The target is an acylphosphatase from a Thermoanaerobaculia bacterium, a member of a family of small enzymes that split acyl phosphates; the chain shown may be one domain of a longer protein. The site lies mostly on its helices, with Tyr20, Arg23, Leu24 and Glu27 on one stretch and Asp50 to Met62 on another. Strand residues Lys2 and Met4 and loop residues Arg11, Pro65 and Trp68 complete it. The surface is largely greasy, with charged residues scattered through it.

The binder is a nanobody, a single antibody domain that reaches its target mainly through three loops, CDR1, CDR2 and CDR3. Both chains are numbered sequentially from their first residue. Every structure and every change in binding described here was computed by a model from predicted interfaces, not measured.

Target sequence: MKTMSYRVTGRVQGVGFRAYVVRLARECGVVGWVRNDPDGTLAAEATGTDAALLSFAAGLRMGPPGAWVETLDAFVLNEVARSPRTDFAVED

Starting nanobody: QVQLQESGGGSVQAGGSLTLSCAASGYTISNSIMGWFRQAPGKENEGVAAIFISGSSTTYADSVKGRFTISRDNAKDTVYLRMNSLKPEDTAIYYCASARVDERTFTVDRYWGQGTQVTVSS

In the starting model, the binder's Phe106 in CDR3 sat among target residues Lys2, Met4, Asp50, Leu53 and Leu54. Binder Phe52 in CDR2 covered Tyr20, Leu24 and Glu27, while framework residue Glu44 paired with the target's Arg11. This was the first baseline. Each design below changed one or two residues of the baseline current at that point.

### G35R with S98Y

Gly35 in CDR1 and Ser98 in CDR3 both only grazed the target's Met62. The substitutions put a long, charged side chain at the first position and an aromatic ring at the second.

With G35R and S98Y, the overall complex was predicted to be more loosely bound, so the baseline stayed. Arg35 hydrogen-bonded through its side chain to the backbone of target residues Met62, Gly63 and Ala67, but Tyr98 added little. Meanwhile binder Ile33 lost its packing on Ala58 and Met62, and Phe37 lost Met62. Probably the new bulk disturbed greasy contacts worth more than the polar ones gained.

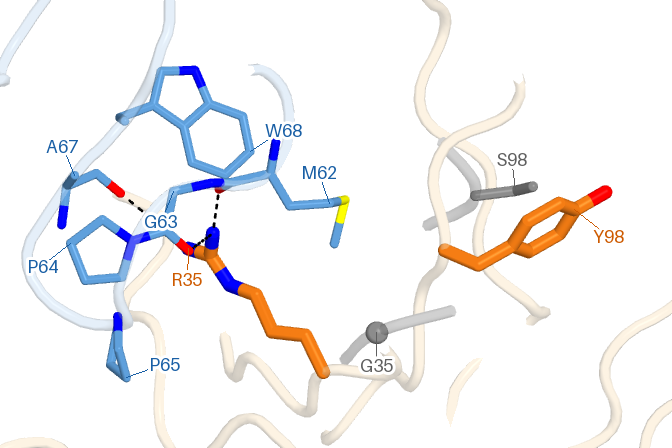
G35R and S98Y near target residues Met62, Ala67 and Trp68, with old side chains in gray, new ones in orange and the target in blue. Dashes in these pictures mark polar contacts in a single prediction; the description keeps to bonds found in a majority of the models.

### F52Y with V108D

Phe52 in CDR2 packed on the target's Tyr20, Leu24 and Glu27. Val108 in CDR3 packed on Ala57, Ala58 and Arg61. One substitution added a hydroxyl to a ring; the other replaced a greasy side chain with an acid.

In summary, for F52Y with V108D and predicted binding to the target, the direction was steeply downward, and the baseline was kept. The model could not place either new residue reliably, so there are no new contacts to read. A likely factor is the charge of Asp108 beside two alanines, though the pair cannot be separated.

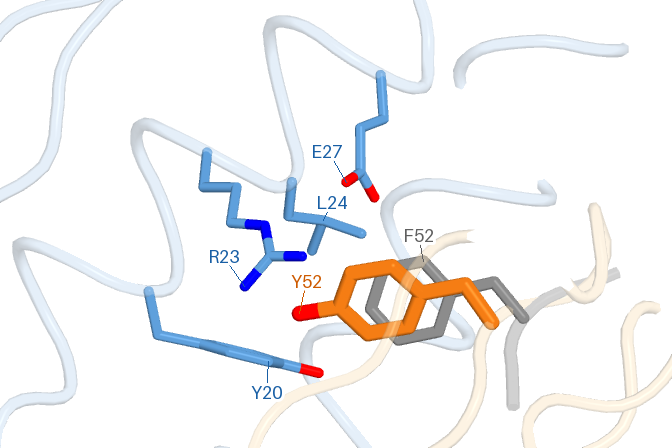
F52Y beside target residues Tyr20, Arg23, Leu24 and Glu27.

### G35R with A99L

Gly35 again brushed Met62, and Ala99 in CDR3 packed on the target's Ala58. This design combined the arginine at 35 with a larger greasy residue at 99.

Assessed together, G35R and A99L were predicted to underperform the baseline by a wide margin, and it remained in place. Neither side chain settled into a trustworthy position. Both substitutions add bulk where the original residues were small, so crowding is a reasonable inference, with the blame unassigned.

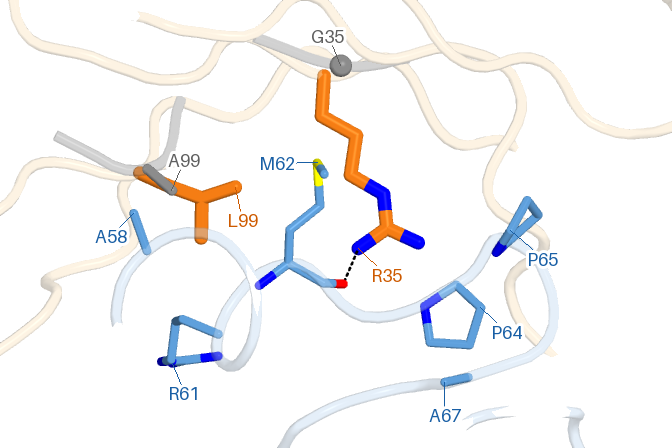
A99L and G35R near target residues Ala58, Arg61 and Met62.

### V108M with R110K

Val108 packed on Ala57, Ala58 and Arg61. Arg110, also in CDR3, packed on the target's Arg61 and hydrogen-bonded through its side chain to the backbone of Arg61 and Val69, despite lying close to Arg61's like charge. The substitutions lengthened the first side chain and swapped one positive residue for another.

With V108M and R110K, the overall complex was predicted to be far more loosely bound; the baseline did not change. The new contacts could not be modelled with confidence. Lysine keeps the positive charge near Arg61, so that substitution probably brought no relief from repulsion, but Met108 may share the cost.

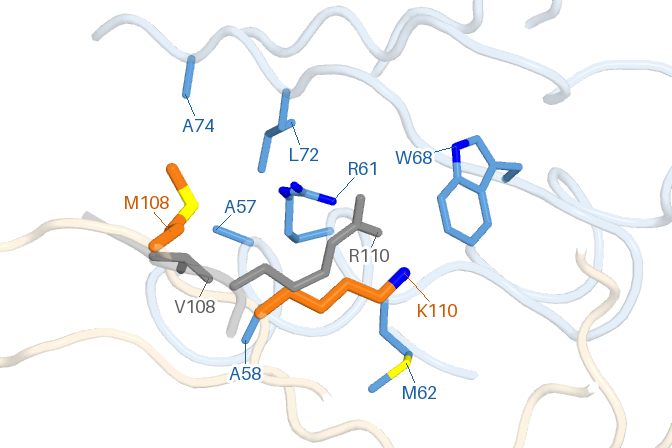
V108M and R110K near target residues Ala57, Ala58, Arg61 and Met62.

### G35L with S57G

Gly35 touched Met62 only lightly, while Ser57 in CDR2 hydrogen-bonded to the target's Glu27. Here a greasy side chain went in at 35 and the side chain at 57 was removed.

For G35L with S57G and predicted binding to the target, the direction was downward, and the baseline carried on. Leu35 did pack on Met62, but Phe37 lost its own contact there. Gly57 kept only a faint touch on Glu27, and the backbone hydrogen bond between binder Gly47 and target Pro65 disappeared. Leu35 may simply have taken space that Phe37 had used.

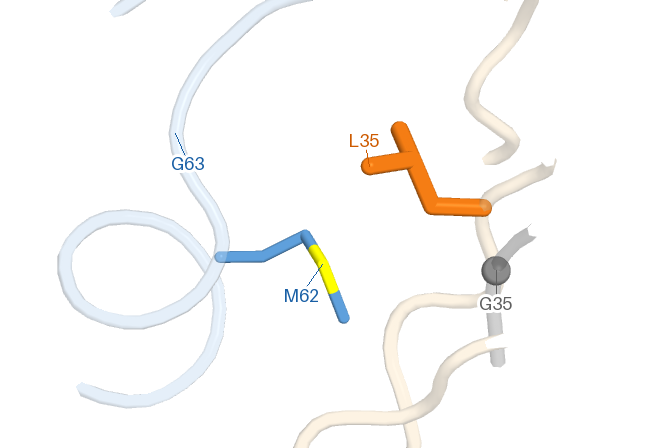
G35L beside target residues Met62 and Gly63.

### I33L with S98R

Ile33 in CDR1 packed on the target's Ala58 and Met62, with Ser98 just reaching Met62. The first substitution reshaped a greasy side chain without changing its size much; the second introduced a long positive one.

Assessed as a pair, I33L and S98R were predicted to fall far short of the baseline, which was retained. The model offered no dependable placement for either residue. A charged arginine beside greasy Met62 is the more drastic change and a plausible cause, but this design does not isolate it.

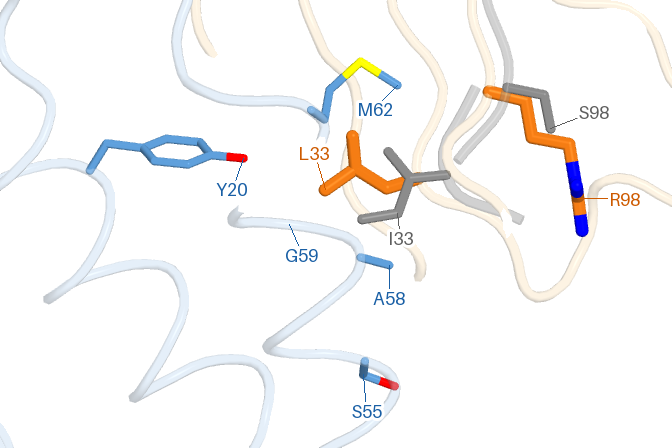
I33L and S98R near target residues Ala58, Gly59 and Met62.

### E103K

Glu103 in CDR3 packed on the target's Leu54. This single substitution reversed its charge.

With E103K, the overall complex was predicted to be about as tightly bound as before, and the baseline was not replaced. Lys103 still packed on Leu54. Both residues have a carbon chain that can lie against a leucine, which may be why the charge mattered little.

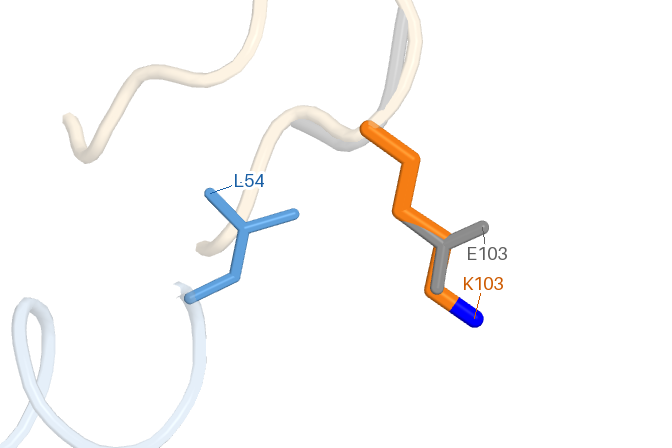
E103K beside target residue Leu54.

### D109E

Asp109 in CDR3 had no lasting contact with the target. The substitution kept its negative charge and made the side chain slightly longer.

For D109E and predicted binding to the target, there was essentially no direction, up or down, and the baseline stood. Glu109 found no lasting contact either. An acid exchanged for another acid away from the interface would be expected to change little.

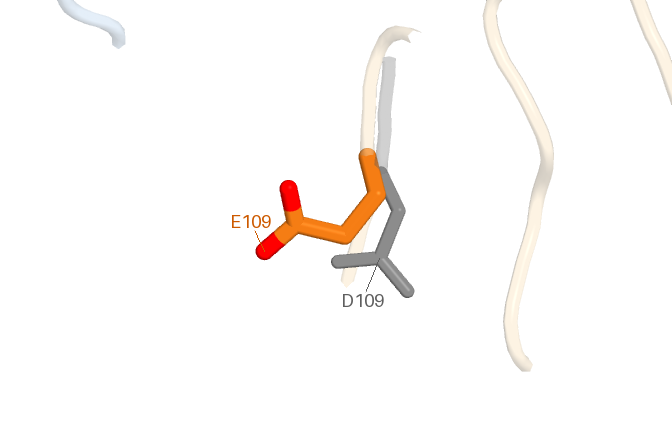
D109E, with no target residue close enough to be drawn.

### I53G with R110K

Ile53 in CDR2 packed on the target's Ser55. Arg110 had its contacts with Arg61 and Val69. This design stripped the side chain from 53 and put lysine at 110.

Assessed together, I53G and R110K were predicted to do far worse than the baseline, which was left as it was. Neither residue could be positioned with confidence. Glycine cannot supply isoleucine's packing, and lysine retains the like charge near Arg61; either or both may have contributed.

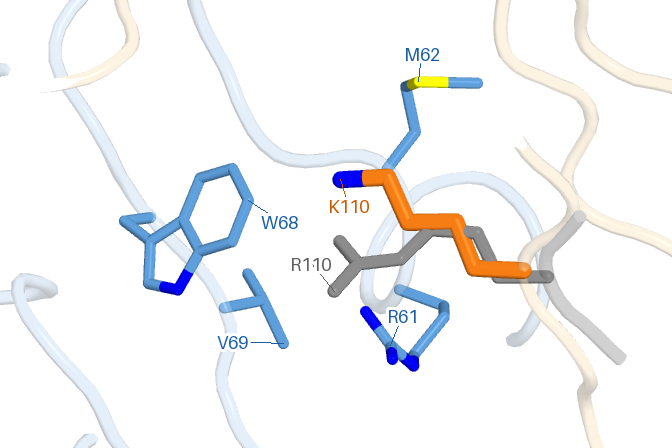
R110K near target residues Arg61, Met62, Trp68 and Val69.

### T107S with R110Q

Thr107 in CDR3 lightly touched the target's Leu54, and Arg110 still lay against Arg61. One substitution trimmed a methyl group; the other replaced a positive side chain with a neutral, polar one.

With T107S and R110Q, the overall complex was predicted to be more tightly bound, and this design became the new baseline. Gln110 kept its packing on Arg61 and hydrogen-bonded to it, while Ser107 touched Leu54 as lightly as threonine had. Removing the repulsion between two arginines is the likeliest reason, although any share belonging to T107S is unknown.

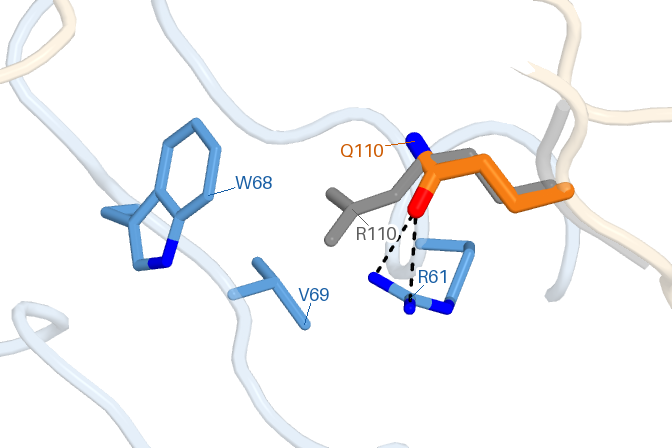
R110Q near target residues Arg61, Trp68 and Val69.

### I33L with A99V

In the updated baseline, Ile33 packed on Ala58 and Met62, and Ala99 on Ala58. Both substitutions stayed greasy, with valine the larger residue at 99.

For I33L with A99V and predicted binding to the target, the direction was neither up nor down, so the baseline was kept. Leu33 held the same neighbors. Val99 reached Arg61 and Met62 as well as Ala58, but binder Thr59 lost its packing on Pro65. The gain and the loss may have offset each other.

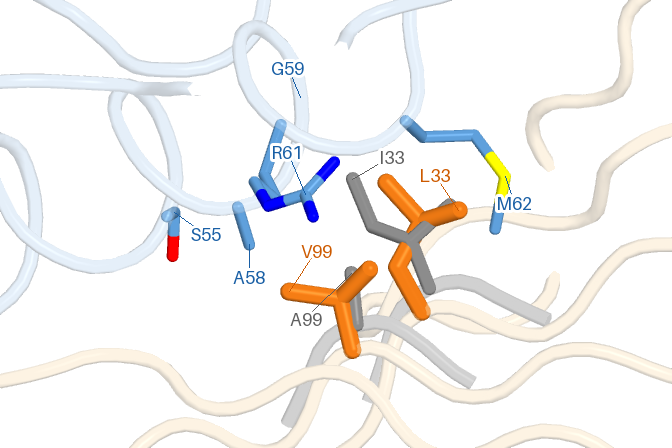
I33L and A99V near target residues Ala58, Arg61 and Met62.

### F106D

Phe106 packed on the target's Met4, Asp50, Leu53 and Leu54. This substitution replaced the ring with a small acid.

Assessed alone, F106D was predicted to underperform the baseline severely, and the baseline remained. Asp106 only brushed Lys2 and Leu54. The likely reason is the loss of a large greasy surface, made worse by placing a negative charge near Asp50.

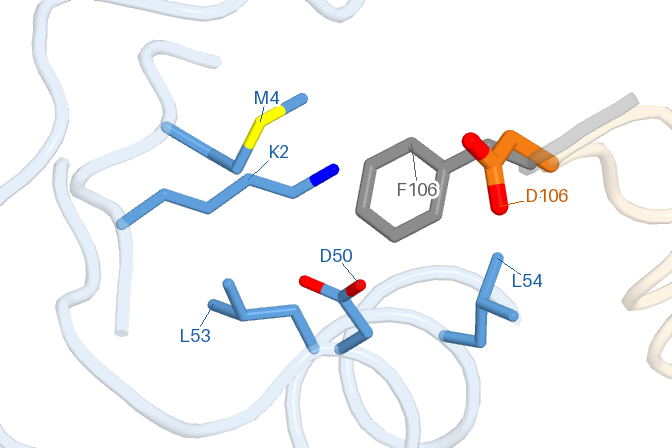
F106D near target residues Lys2, Met4, Asp50, Leu53 and Leu54.

### S98L with V108H

Ser98 grazed Met62, and Val108 packed on Ala57, Ala58 and Arg61. The substitutions placed a greasy residue at 98 and a polar ring at 108.

With S98L and V108H, the overall complex was predicted to be much more loosely bound, leaving the baseline untouched. No reliable contacts could be drawn for either. Both new side chains are larger than the old ones, so a poorer fit is likely, but its source is unresolved.

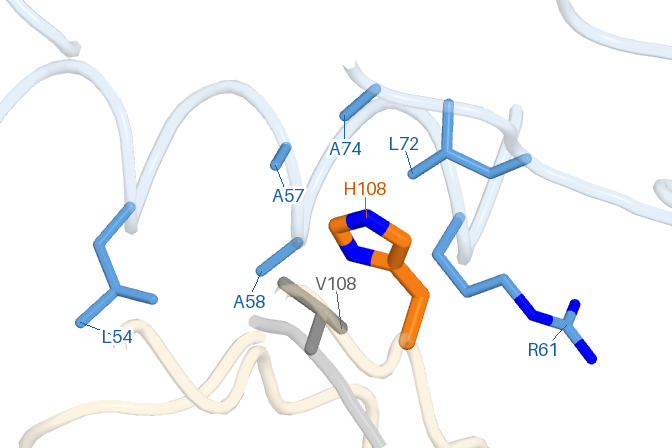
V108H near target residues Leu54, Ala57, Ala58 and Arg61.

### I33V

Ile33 packed on Ala58 and Met62. This substitution shortened it by one carbon and kept it greasy.

For I33V and predicted binding to the target, the direction was upward, and the design became the baseline. Val33 held both neighbors, while binder Ala99 gained packing on Arg61 and Phe106 on Lys2. The slightly smaller side chain may let the surrounding residues settle closer.

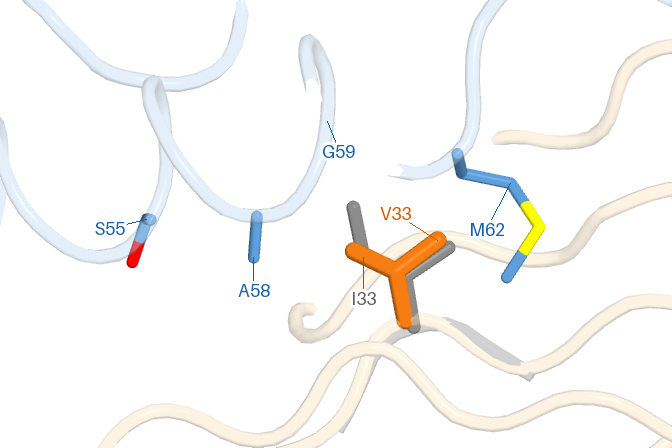
I33V near target residues Ser55, Ala58, Gly59 and Met62.

### S57G

In this baseline, Ser57 hydrogen-bonded to the target's Arg23 and packed on Glu27. The substitution removed its side chain, this time alone.

Assessed by itself, S57G was predicted to perform like the baseline, which was not replaced. Gly57 barely met Arg23 and Glu27, and Gly47 lost its backbone hydrogen bond to Pro65, but binder Ala97 gained packing on Met62. That gain may have balanced the polar losses.

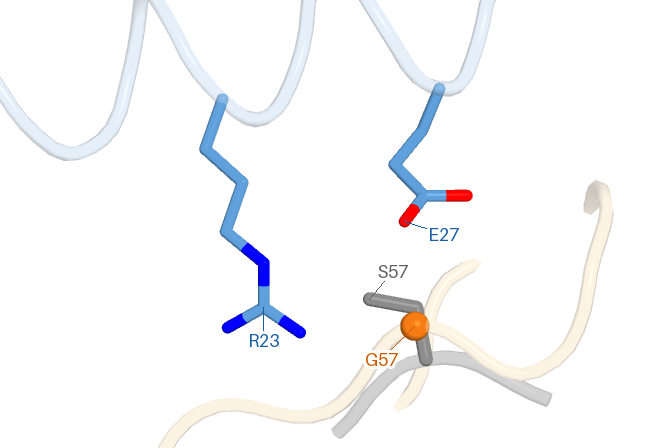
S57G beside target residues Arg23 and Glu27.

### E103D with S107R

Glu103 packed on Leu54, and Ser107 touched it lightly. One substitution shortened an acid; the other introduced a long positive side chain.

With E103D and S107R, the overall complex was predicted to be far more loosely bound, and the baseline stayed. Asp103 barely reached Leu54, and Arg107 had no lasting contact. The shorter acid plausibly lost packing, but these modest changes do not explain so large a drop.

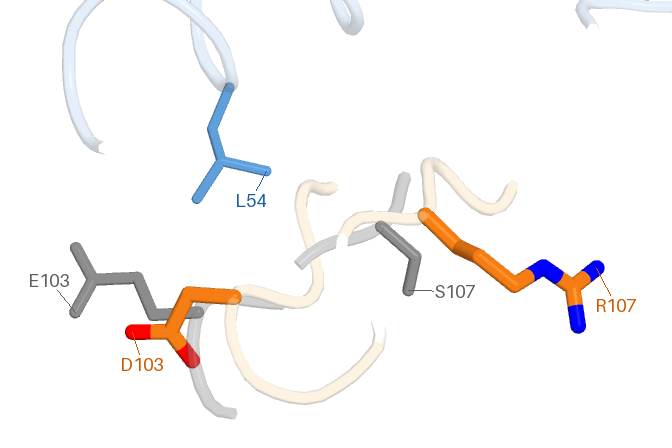
E103D and S107R near target residue Leu54.

### T58D with F106R

Thr58 in CDR2 made a backbone hydrogen bond to the target's Arg23, and Phe106 packed on Lys2, Met4, Asp50, Leu53 and Leu54. Both substitutions introduced charge, negative at 58 and positive at 106.

For T58D with F106R and predicted binding to the target, the direction was sharply downward, and the baseline was final. Arg106 formed a salt bridge with Asp50 but sat close to Lys2's like charge, and Asp58 lost its lasting contact. One salt bridge probably could not replace the ring's greasy packing, though T58D may also have contributed.

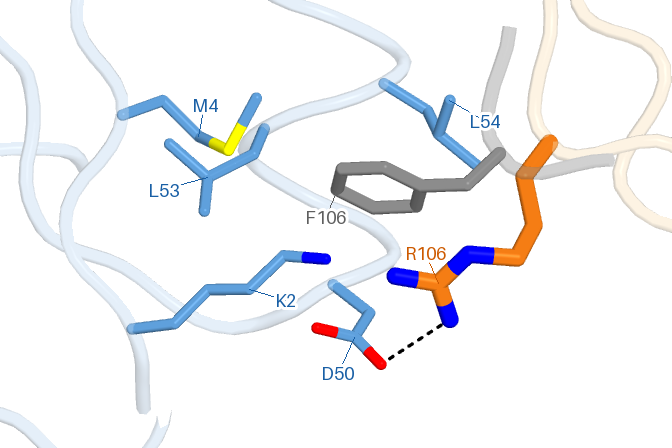
F106R near target residues Lys2, Met4, Asp50, Leu53 and Leu54.

### The final design

The best design overall carries I33V, T107S and R110Q, and is predicted to bind far better than the starting nanobody.

Final nanobody: QVQLQESGGGSVQAGGSLTLSCAASGYTISNSVMGWFRQAPGKENEGVAAIFISGSSTTYADSVKGRFTISRDNAKDTVYLRMNSLKPEDTAIYYCASARVDERTFSVDQYWGQGTQVTVSS

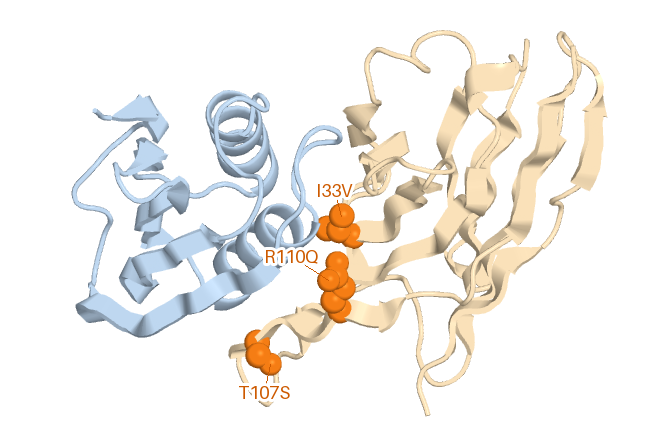
The whole final complex, with the target in pale blue, the binder in pale orange and the side chains changed from the start as orange spheres.

### What this target wants from a binder

The predictions favor a large aromatic residue at binder position 106, set among Lys2, Met4, Asp50, Leu53 and Leu54. Aspartate alone was costly there, and arginine fared badly alongside T58D. Position 33 favors a compact greasy side chain against Ala58 and Met62: valine improved on isoleucine, while leucine showed no gain in either pairing.

Near the target's Arg61, position 110 appears to want a neutral, polar residue such as glutamine. Lysine appeared only in poor pairs, and T107S accompanied the gain. Valine at 108 looks worth keeping, since aspartate, methionine and histidine all came in losing pairs. The same caution supports phenylalanine at 52 and isoleucine at 53.

Small residues seem safest at 35 and 98, where every larger replacement belonged to a losing pair. Position 99 tolerated valine beside I33L, but leucine fell with G35R. Position 103 accepted lysine, position 109 accepted glutamate, and position 57 accepted glycine when changed alone, so these offer freedom for other goals. The framework contacts with Arg11, Pro65 and Trp68 were never altered directly, and their worth remains untested.

Overall, the predictions favor preserving greasy packing, easing like-charge clashes, and avoiding new bulk or charge where the fit is already close.